User: What surface does this minibinder cover on its target, an Hsp20/alpha crystallin family protein from a Candidatus Lokiarchaeota archaeon?

Target: MTEIEPKKSDTDVQEVKEEPITKRIYSPEFTLCVKDDSSGYTGEIYLPGADRDSIRLKLNESYLLVSGETDRVRYMRSFGFDCPIDPETAKATYKEGLLGFTVDFKEPELHTVDVDIE

Starting binder: GVKTGTYHTELRGLELELTLKRYDDDDFTLYKRSVLKVKPKGSDEAVEVSQNLTFFEEYEDEDGESWVRVLIDEIEVEDIGYLPNSLLALKINR

Predicted structure:
């Protein structure tokens, strides 16, 4: 008996399951605008009624994750930035249901090549 | 780098295919450009509703296995059907 070994794939063997929902979930509305001087983003995320101590805002160079909750609802949203940001520059405030933040773009790393034209 | 995984499941009469793209960073993984396709069970054609993927969060379970929690925002599409907000856990490799 000769066994044929299948070629390994970059695709993971995948388990998926549904998680129960104990509070109603909303993906909060948000706006994201480039600052007037083009140095970064200004963002606003609407979390009405959220307990300030439940609010989590996490960023890396390319990604934002926000969550928060009231006694009856849970907010969950993530977002990918089109332009990389510098997380060390992020500042955020929460006031009257609105989470506002600013963040600056990451300084570019430039690499120039001459392209041969055929 | 970029890691790609494809997941299949069925919820409330809809067949779901989720292609998860992970861009690994120092803090947490970026899931930009992940794809969600849905079709009614027994249908020949799926519809892409990737905009309904609105939240991704990695976590470890009690056994140390890695997962990503994904929110599928409510889908209501003529000829496809209805899916309320659904929370999925997708097993990933590190």
């Amino acid at each position: 008996m000769t066994e044929i070994e299948p070629k390994k794939s970059d695709t993971d063997v995948q388990e998926v399951k549904e998680e129960p929902i104990t509070k109603r979930i909303y993906s909060p509305e948000f706006t994201l605008c480039v600052k007037d001087d083009s140095s970064g983003y200004t963002g606003e995320i609407y979390l009405p009624g959220a307990d300030r101590d439940s609010i989590r805002l996490k960023l890396n160079e390319s990604y934002l994750l926000v969550s928060g909750e009231t006694d009856r609802v849970r907010y969950m949203r993530s977002f990918g930035f089109d332009c990389p940001i510098d997380p060390e520059t992020a500042k955020a405030t929460y006031k009257e249901g609105l989470l506002g933040f600013t963040v600056d773009f990451k300084e570019p790393e430039l690499h120039t090549v001459d392209v041969d034209i055929e | 780098g970029v890691k790609t995984g494809t997941y299949h499941t069925e919820l409330r009469g809809l067949e779901l295919e989720l292609t998860l793209k992970r861009y690994d960073d120092d803090d947490f993984t970026l899931y930009k450009r992940s794809v969600l396709k849905v079709k009614p069970k027994g249908s020949d054609e799926a519809v892409e509703v990737s905009q309904n993927l609105t939240f991704f969060e990695e976590y470890e379970d009690e056994d140390g296995e890695s997962w990503v929690r994904v929110l599928i925002d409510e889908i209501e599409v003529e000829d496809i059907g209805y899916l309320p907000n659904s929370l999925l856990a997708l097993k990933i490799n590190r």

Model: It covers the target's charged stretch from Q14 to E19, the loop through I21, R24, I25 and S27, and strands bearing Y63, L65, M76 and S78. All structures and outcomes here are computed, so they are plausible but untested.

User: What does T6I+T29I+Y31L+L88A do to the binder? Its L88 rests against target V16 and E18, while the other three only graze the target.

Model: It is predicted to be very damaging, leaving no reliable binding mode. Shrinking L88 may uncover V16, though no mutation is tested alone.

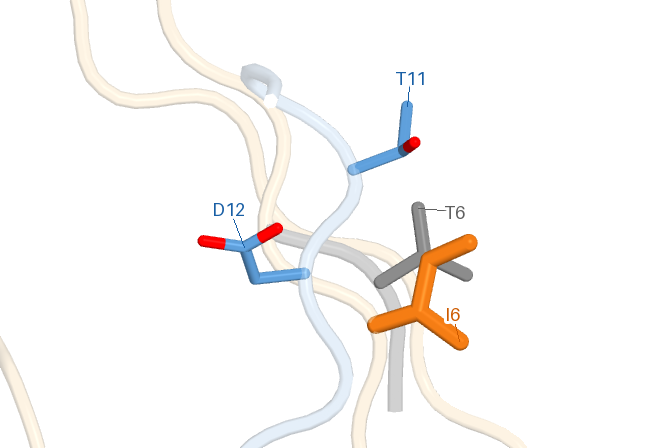
T6I near target T11 and D12, with old side chains gray, new ones orange and target residues blue. The close-ups each come from a single predicted structure, whose polar contacts are dashed; only those that persist from model to model count as bonds in the text.

User: And T4L+D25N+F56V? T4 has no stable contact, D25 hydrogen-bonds to target N60, and F56's backbone bonds to target S78.

Model: This variant ranks far lower and has no dependable placement. Valine can still make a backbone bond, so the cause is unclear.

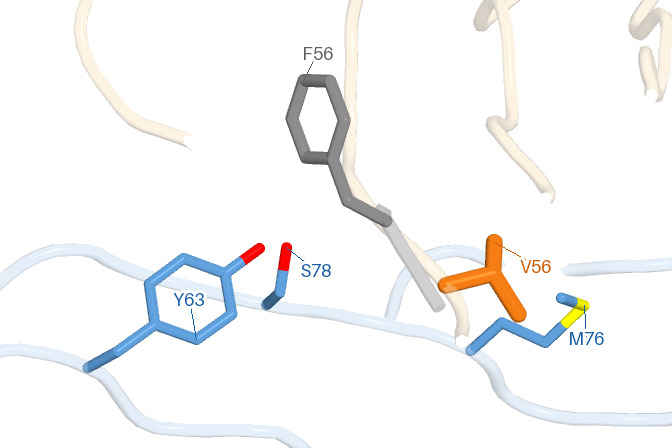
F56V overlaid on the earlier pose, with target Y63, M76 and S78.

User: What about G5T+H8F+L83D+A89G? G5 and H8 brush target Q14 and V16, L83 lacks steady contact, and A89 touches target K17 and E19.

Model: It ranks higher and becomes the best design so far. Binder T5 packs against Q14, and G89 retains the backbone pairing with K17. Binder D83 and E74 form salt bridges with target R24, which may outweigh the lost contacts to target N60 and K58.

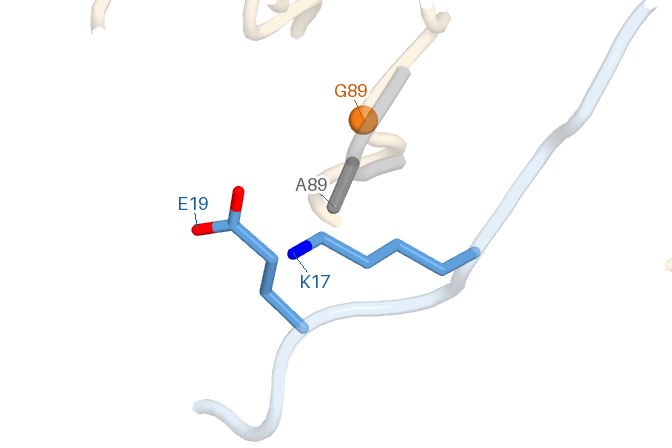
A89G with target K17 and E19.

User: How does F8V+T9Y+S86E fare? F8 skims target V16, T9 packs against it, and S86 hydrogen-bonds to target E18.

Model: Computed binding goes down sharply. Binder Y9 still meets V16, but E86 puts negative charge beside E18, probably causing repulsion. The binder's T54 and E74 also lose bonds to target S27 and R24.

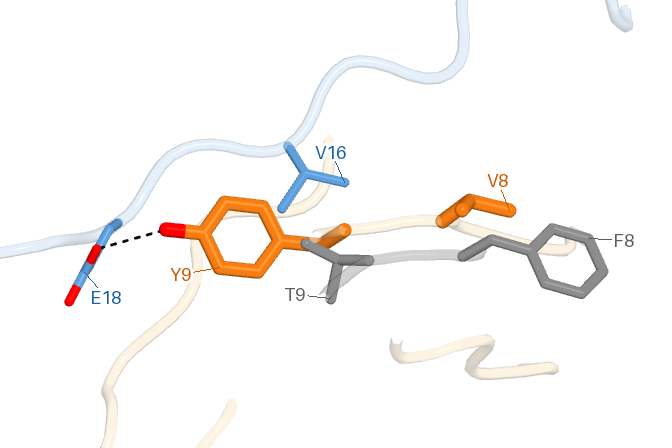
T9Y and F8V with target V16 and E18.

User: And F56Y+E57D+N93F? F56's backbone bonds to target Y63 and S78, E57 lies against target L65, and N93 has no lasting contact.

Model: The variant ranks much lower, with no trustworthy pose. The shorter aspartate may fall short of L65.

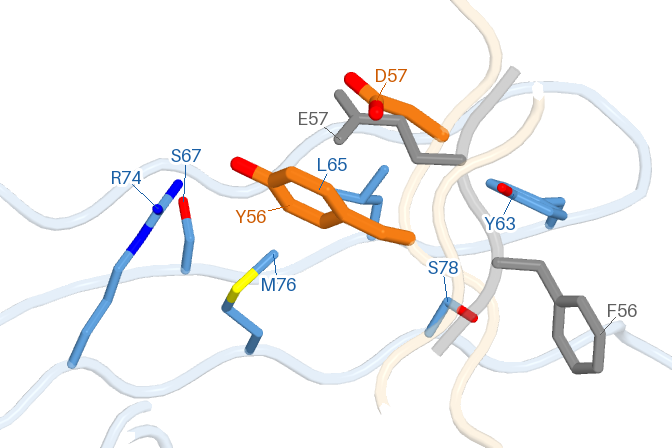
F56Y and E57D overlaid on the earlier pose, with target Y63, L65 and S78.

User: What about F8Y+L71F+N85P+K91A? F8 brushes target V16, L71 and N85 contact target I25, and K91 forms a salt bridge with target E15.

Model: These are predicted to be highly damaging, and the complex becomes uncertain. Proline cannot replace asparagine's hydrogen bond to the I25 backbone, and alanine cannot form the salt bridge. Either could matter.

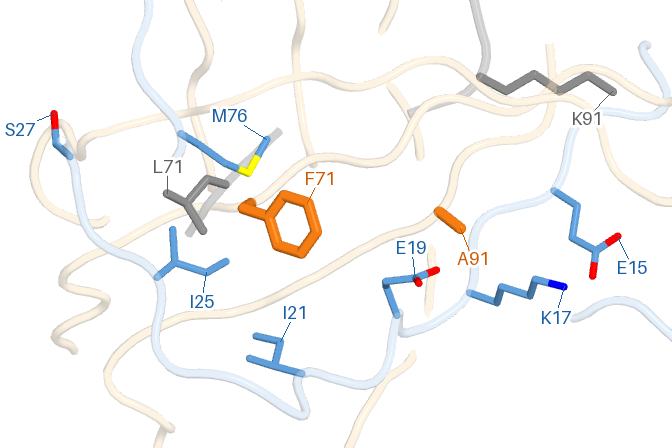
L71F and K91A with target E15, I25 and M76.

User: How about T54P+F56V? T54 hydrogen-bonds to target S27, and both residues' backbones bond to target S78.

Model: Computed binding goes down steeply. Binder P54 keeps a bond to S78 but loses S27, V56 only grazes L65 and S78, and binder E74 parts from target R24. Looser contact around S78 may be responsible.

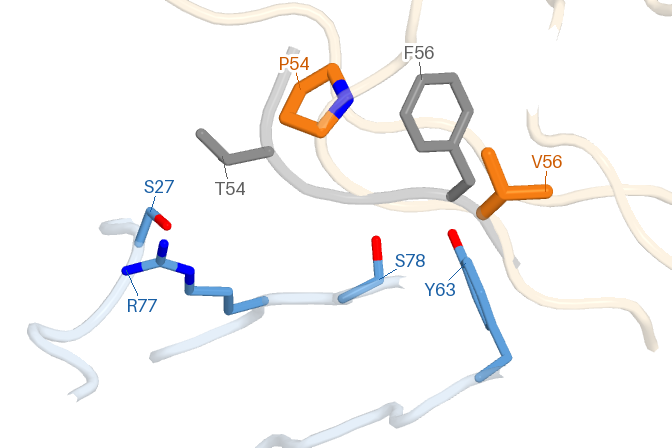
T54P and F56V with target S27, Y63 and S78.

User: And R33A+T54P? R33 has no steady contact, and T54 bonds to target S27 and S78.

Model: This pair is predicted to be advantageous and is carried forward. Binder P54 packs against S27 and preserves the backbone pairing with S78, while binder F56 settles onto target Y63 and S78. That packing may offset lost bonds to target R24 and E18. Proline itself therefore seems acceptable here.

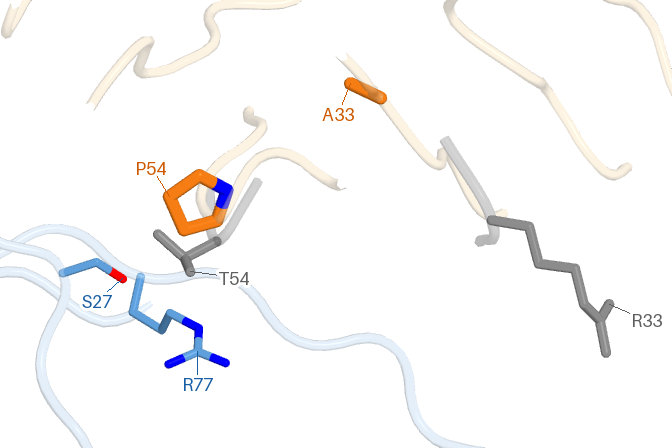
T54P and R33A with target S27 and R77.

User: What does T4S+F28Q+R69E+K91F do? T4 lacks stable contact, F28 touches target S62, and R69 and K91 form salt bridges with target E19 and E15.

Model: It ranks far lower, without a credible pose. Both positive partners of those glutamates disappear, and binder E69 would probably repel E19.

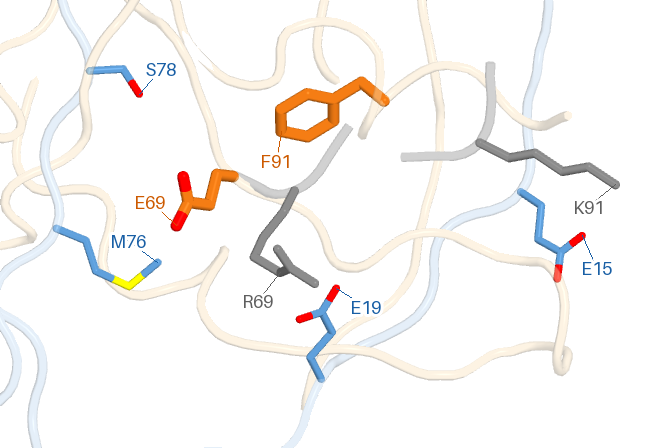
K91F and R69E overlaid on the earlier pose, with target E15 and E19.

User: And F28I+D61N+N85H+L87N? On the target, F28 touches S62, D61 brushes K17, N85 meets R24 and I25, and L87 nestles among I21, I25 and M76.

Model: Computed binding goes down markedly, and placement is unreliable. Polar asparagine at 87 probably suits that hydrophobic patch poorly.

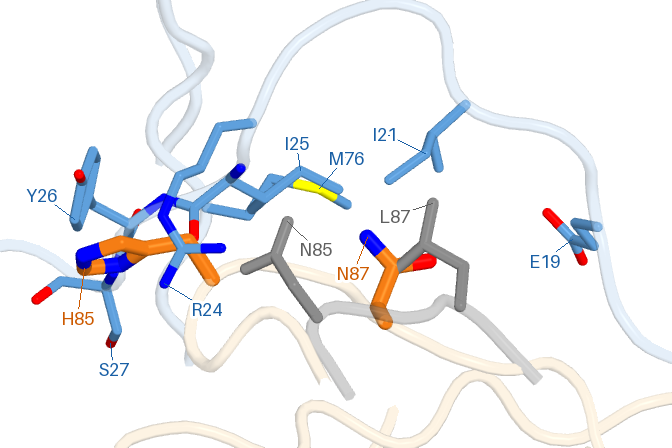
L87N and N85H overlaid on the earlier pose, with target I21, R24, I25 and M76.

User: What about P54F+Y59Q+L87R? P54 rests on target S27, Y59 hydrogen-bonds to target E19, and L87 fills the hydrophobic patch.

Model: The combination is predicted to be severely damaging, with no convincing complex. Burying arginine's charge could be costly, as could the bulk at 54.

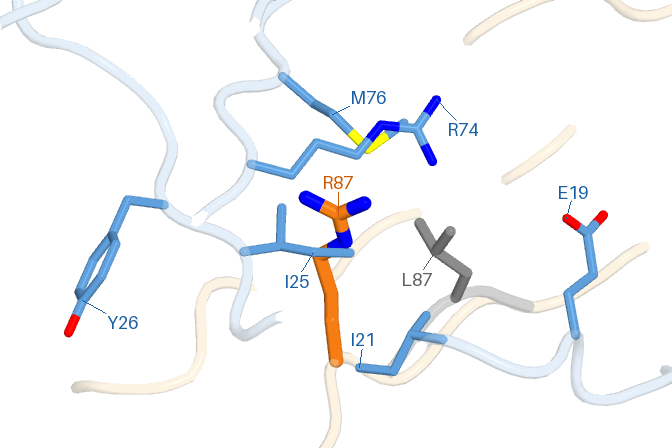
L87R overlaid on the earlier pose, with target I21, I25 and M76.

User: How does F56L+E57S+D83S fare? F56 packs against target Y63 and S78, E57 against L65, and D83 pairs with target R24.

Model: It ranks much lower and finds no dependable pose. The serines probably sacrifice both the L65 contact and the salt bridge.

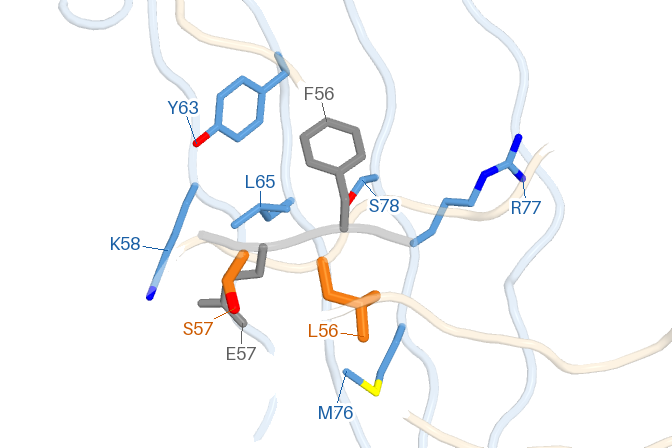
F56L and E57S overlaid on the earlier pose, with target Y63, L65 and S78.

User: And Y7K+L71Y+N85D? Y7 covers target Q14 and V16, L71 touches target I25, and N85 bonds to that residue's backbone.

Model: Computed binding goes down heavily, leaving the pose in doubt. Lysine may cover V16 less well than a ring, and tyrosine may crowd I25.

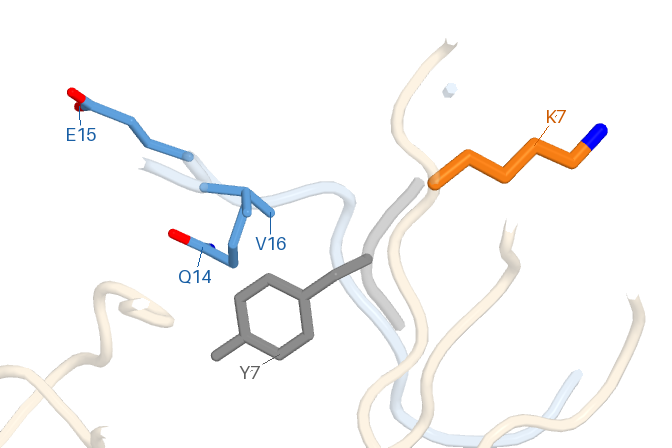
Y7K overlaid on the earlier pose, with target Q14, E15 and V16.

User: What about Y7N+W67E+R69N+L71M? On the target, Y7 contacts Q14 and V16, W67 covers E15 and K17, R69 pairs with E19, and L71 meets I25.

Model: It ranks far lower, with no reliable arrangement. Losing two aromatic side chains and a salt bridge probably strips away too much contact.

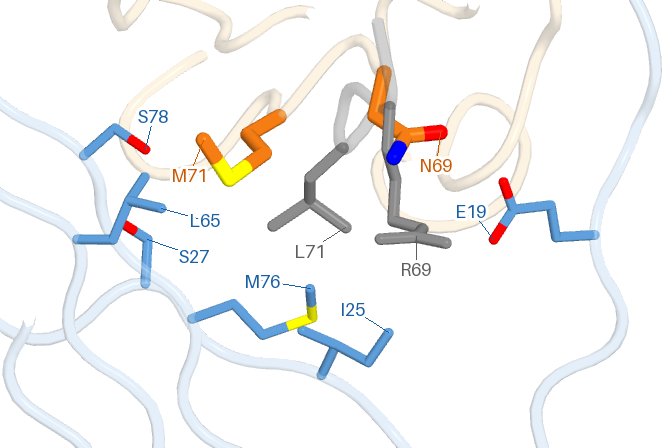
L71M and R69N overlaid on the earlier pose, with target E19, I25 and M76.

User: And L36I+F56V+P84L? L36 and P84 have no steady contacts, while F56 packs against target Y63 and S78.

Model: This variant ranks higher and is now the best design so far. Binder V56 gives up that packing but keeps the backbone bond to S78, and I36 and L84 make no lasting contact. Binder D73 gains a salt bridge with target R24, perhaps because replacing P84 lets nearby residues shift. F56V appeared in two lower-ranking variants, so its companions seem to matter.

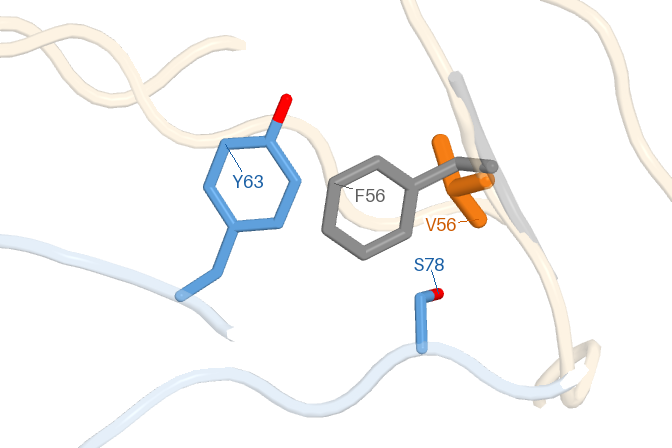
F56V with target Y63 and S78.

User: What does V56Y+W67Y do? V56's backbone bonds to target S78, and W67 lies across target E15 and K17.

Model: Computed binding goes down greatly. Binder Y56 adds packing against S78 and D61 gains a salt bridge with target K17, but Y67 no longer reaches E15. Binder T5 and Y59 also lose target Q14 and E19. Tryptophan's broader ring may help secure this stretch.

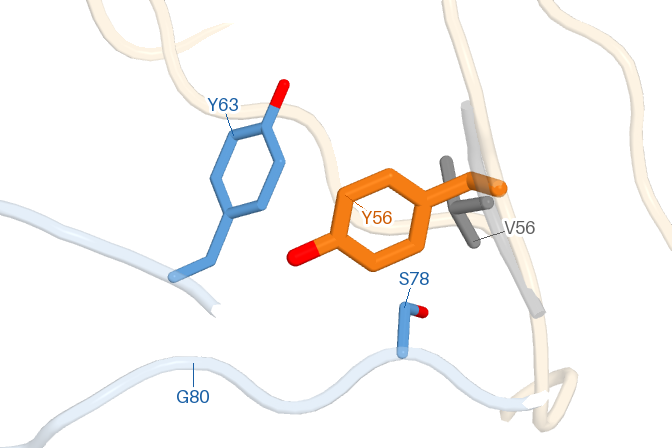
V56Y with target Y63, S78 and G80.

User: How about N85W+L87R? N85 contacts target R24 and I25, and L87 sits among target I21, I25 and M76.

Model: It is predicted to be strongly damaging, with no credible pose. Arginine again puts charge into a hydrophobic patch, and tryptophan may disrupt the bond to I25.

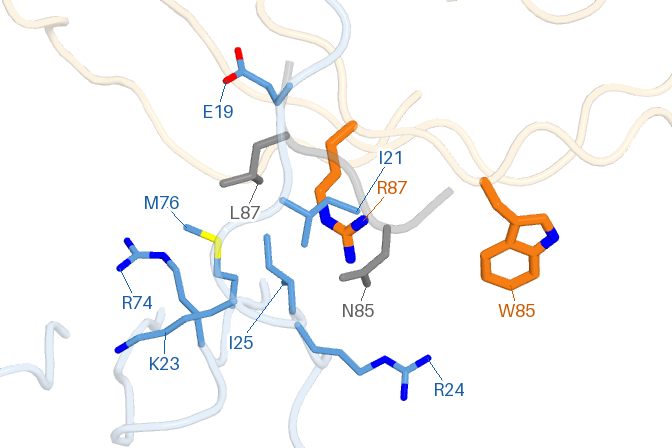
L87R and N85W with target I21, R24, I25 and M76.

User: And P54A+F55R+R69M+L88M? On the target, P54 touches S27, F55 packs against L65, M76 and R77, R69 pairs with E19, and L88 meets V16 and E18.

Model: It ranks much lower, and docking is uncertain. Arginine at 55 would bring positive charge near target R77, while methionine at 69 cannot form the salt bridge.

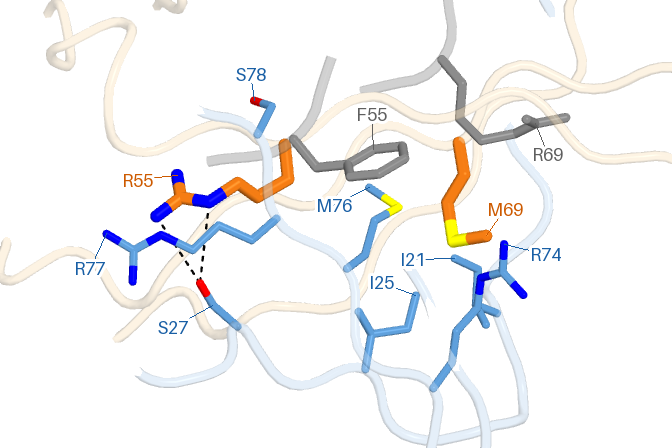
F55R and R69M overlaid on the earlier pose, with target M76, R77 and S78.

User: Which design comes out best, and what does this target want?

Model: The best carries G5T+H8F+R33A+L36I+T54P+F56V+L83D+P84L+A89G. It ranks far higher than the start, with a confidently predicted interface.

Final binder: GVKTTTYFTELRGLELELTLKRYDDDDFTLYKASVIKVKPKGSDEAVEVSQNLPFVEEYEDEDGESWVRVLIDEIEVEDIGYDLNSLLGLKINR

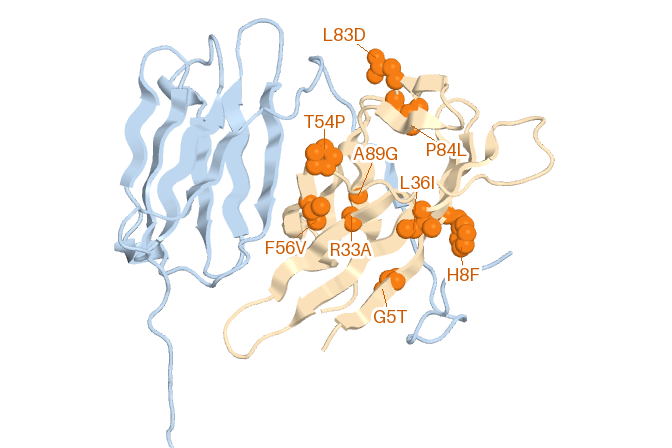
The final complex, with the target pale blue, the binder pale orange and changed side chains as orange spheres.

The predictions favor a binder strand whose residues 87, 89 and 91 pair their backbones with target E19, K17 and E15, plus backbone bonds from 54 and 56 to target S78. Hydrophobic binder residues suit the greasy spots: L87 and L71 around target I25, F55 against L65 and M76, and Y7 and L88 over V16. Binder W67 spans target E15 and K17, and N85 bonds to the I25 backbone.

They also favor complementary charges, with binder R69 and K91 facing target E19 and E15, and D73 and D83 facing R24. They disfavor polar or charged residues at binder 55 and 87, and acids beside target E18 or E19. Because the mutations came in groups, each single-position preference remains an inference.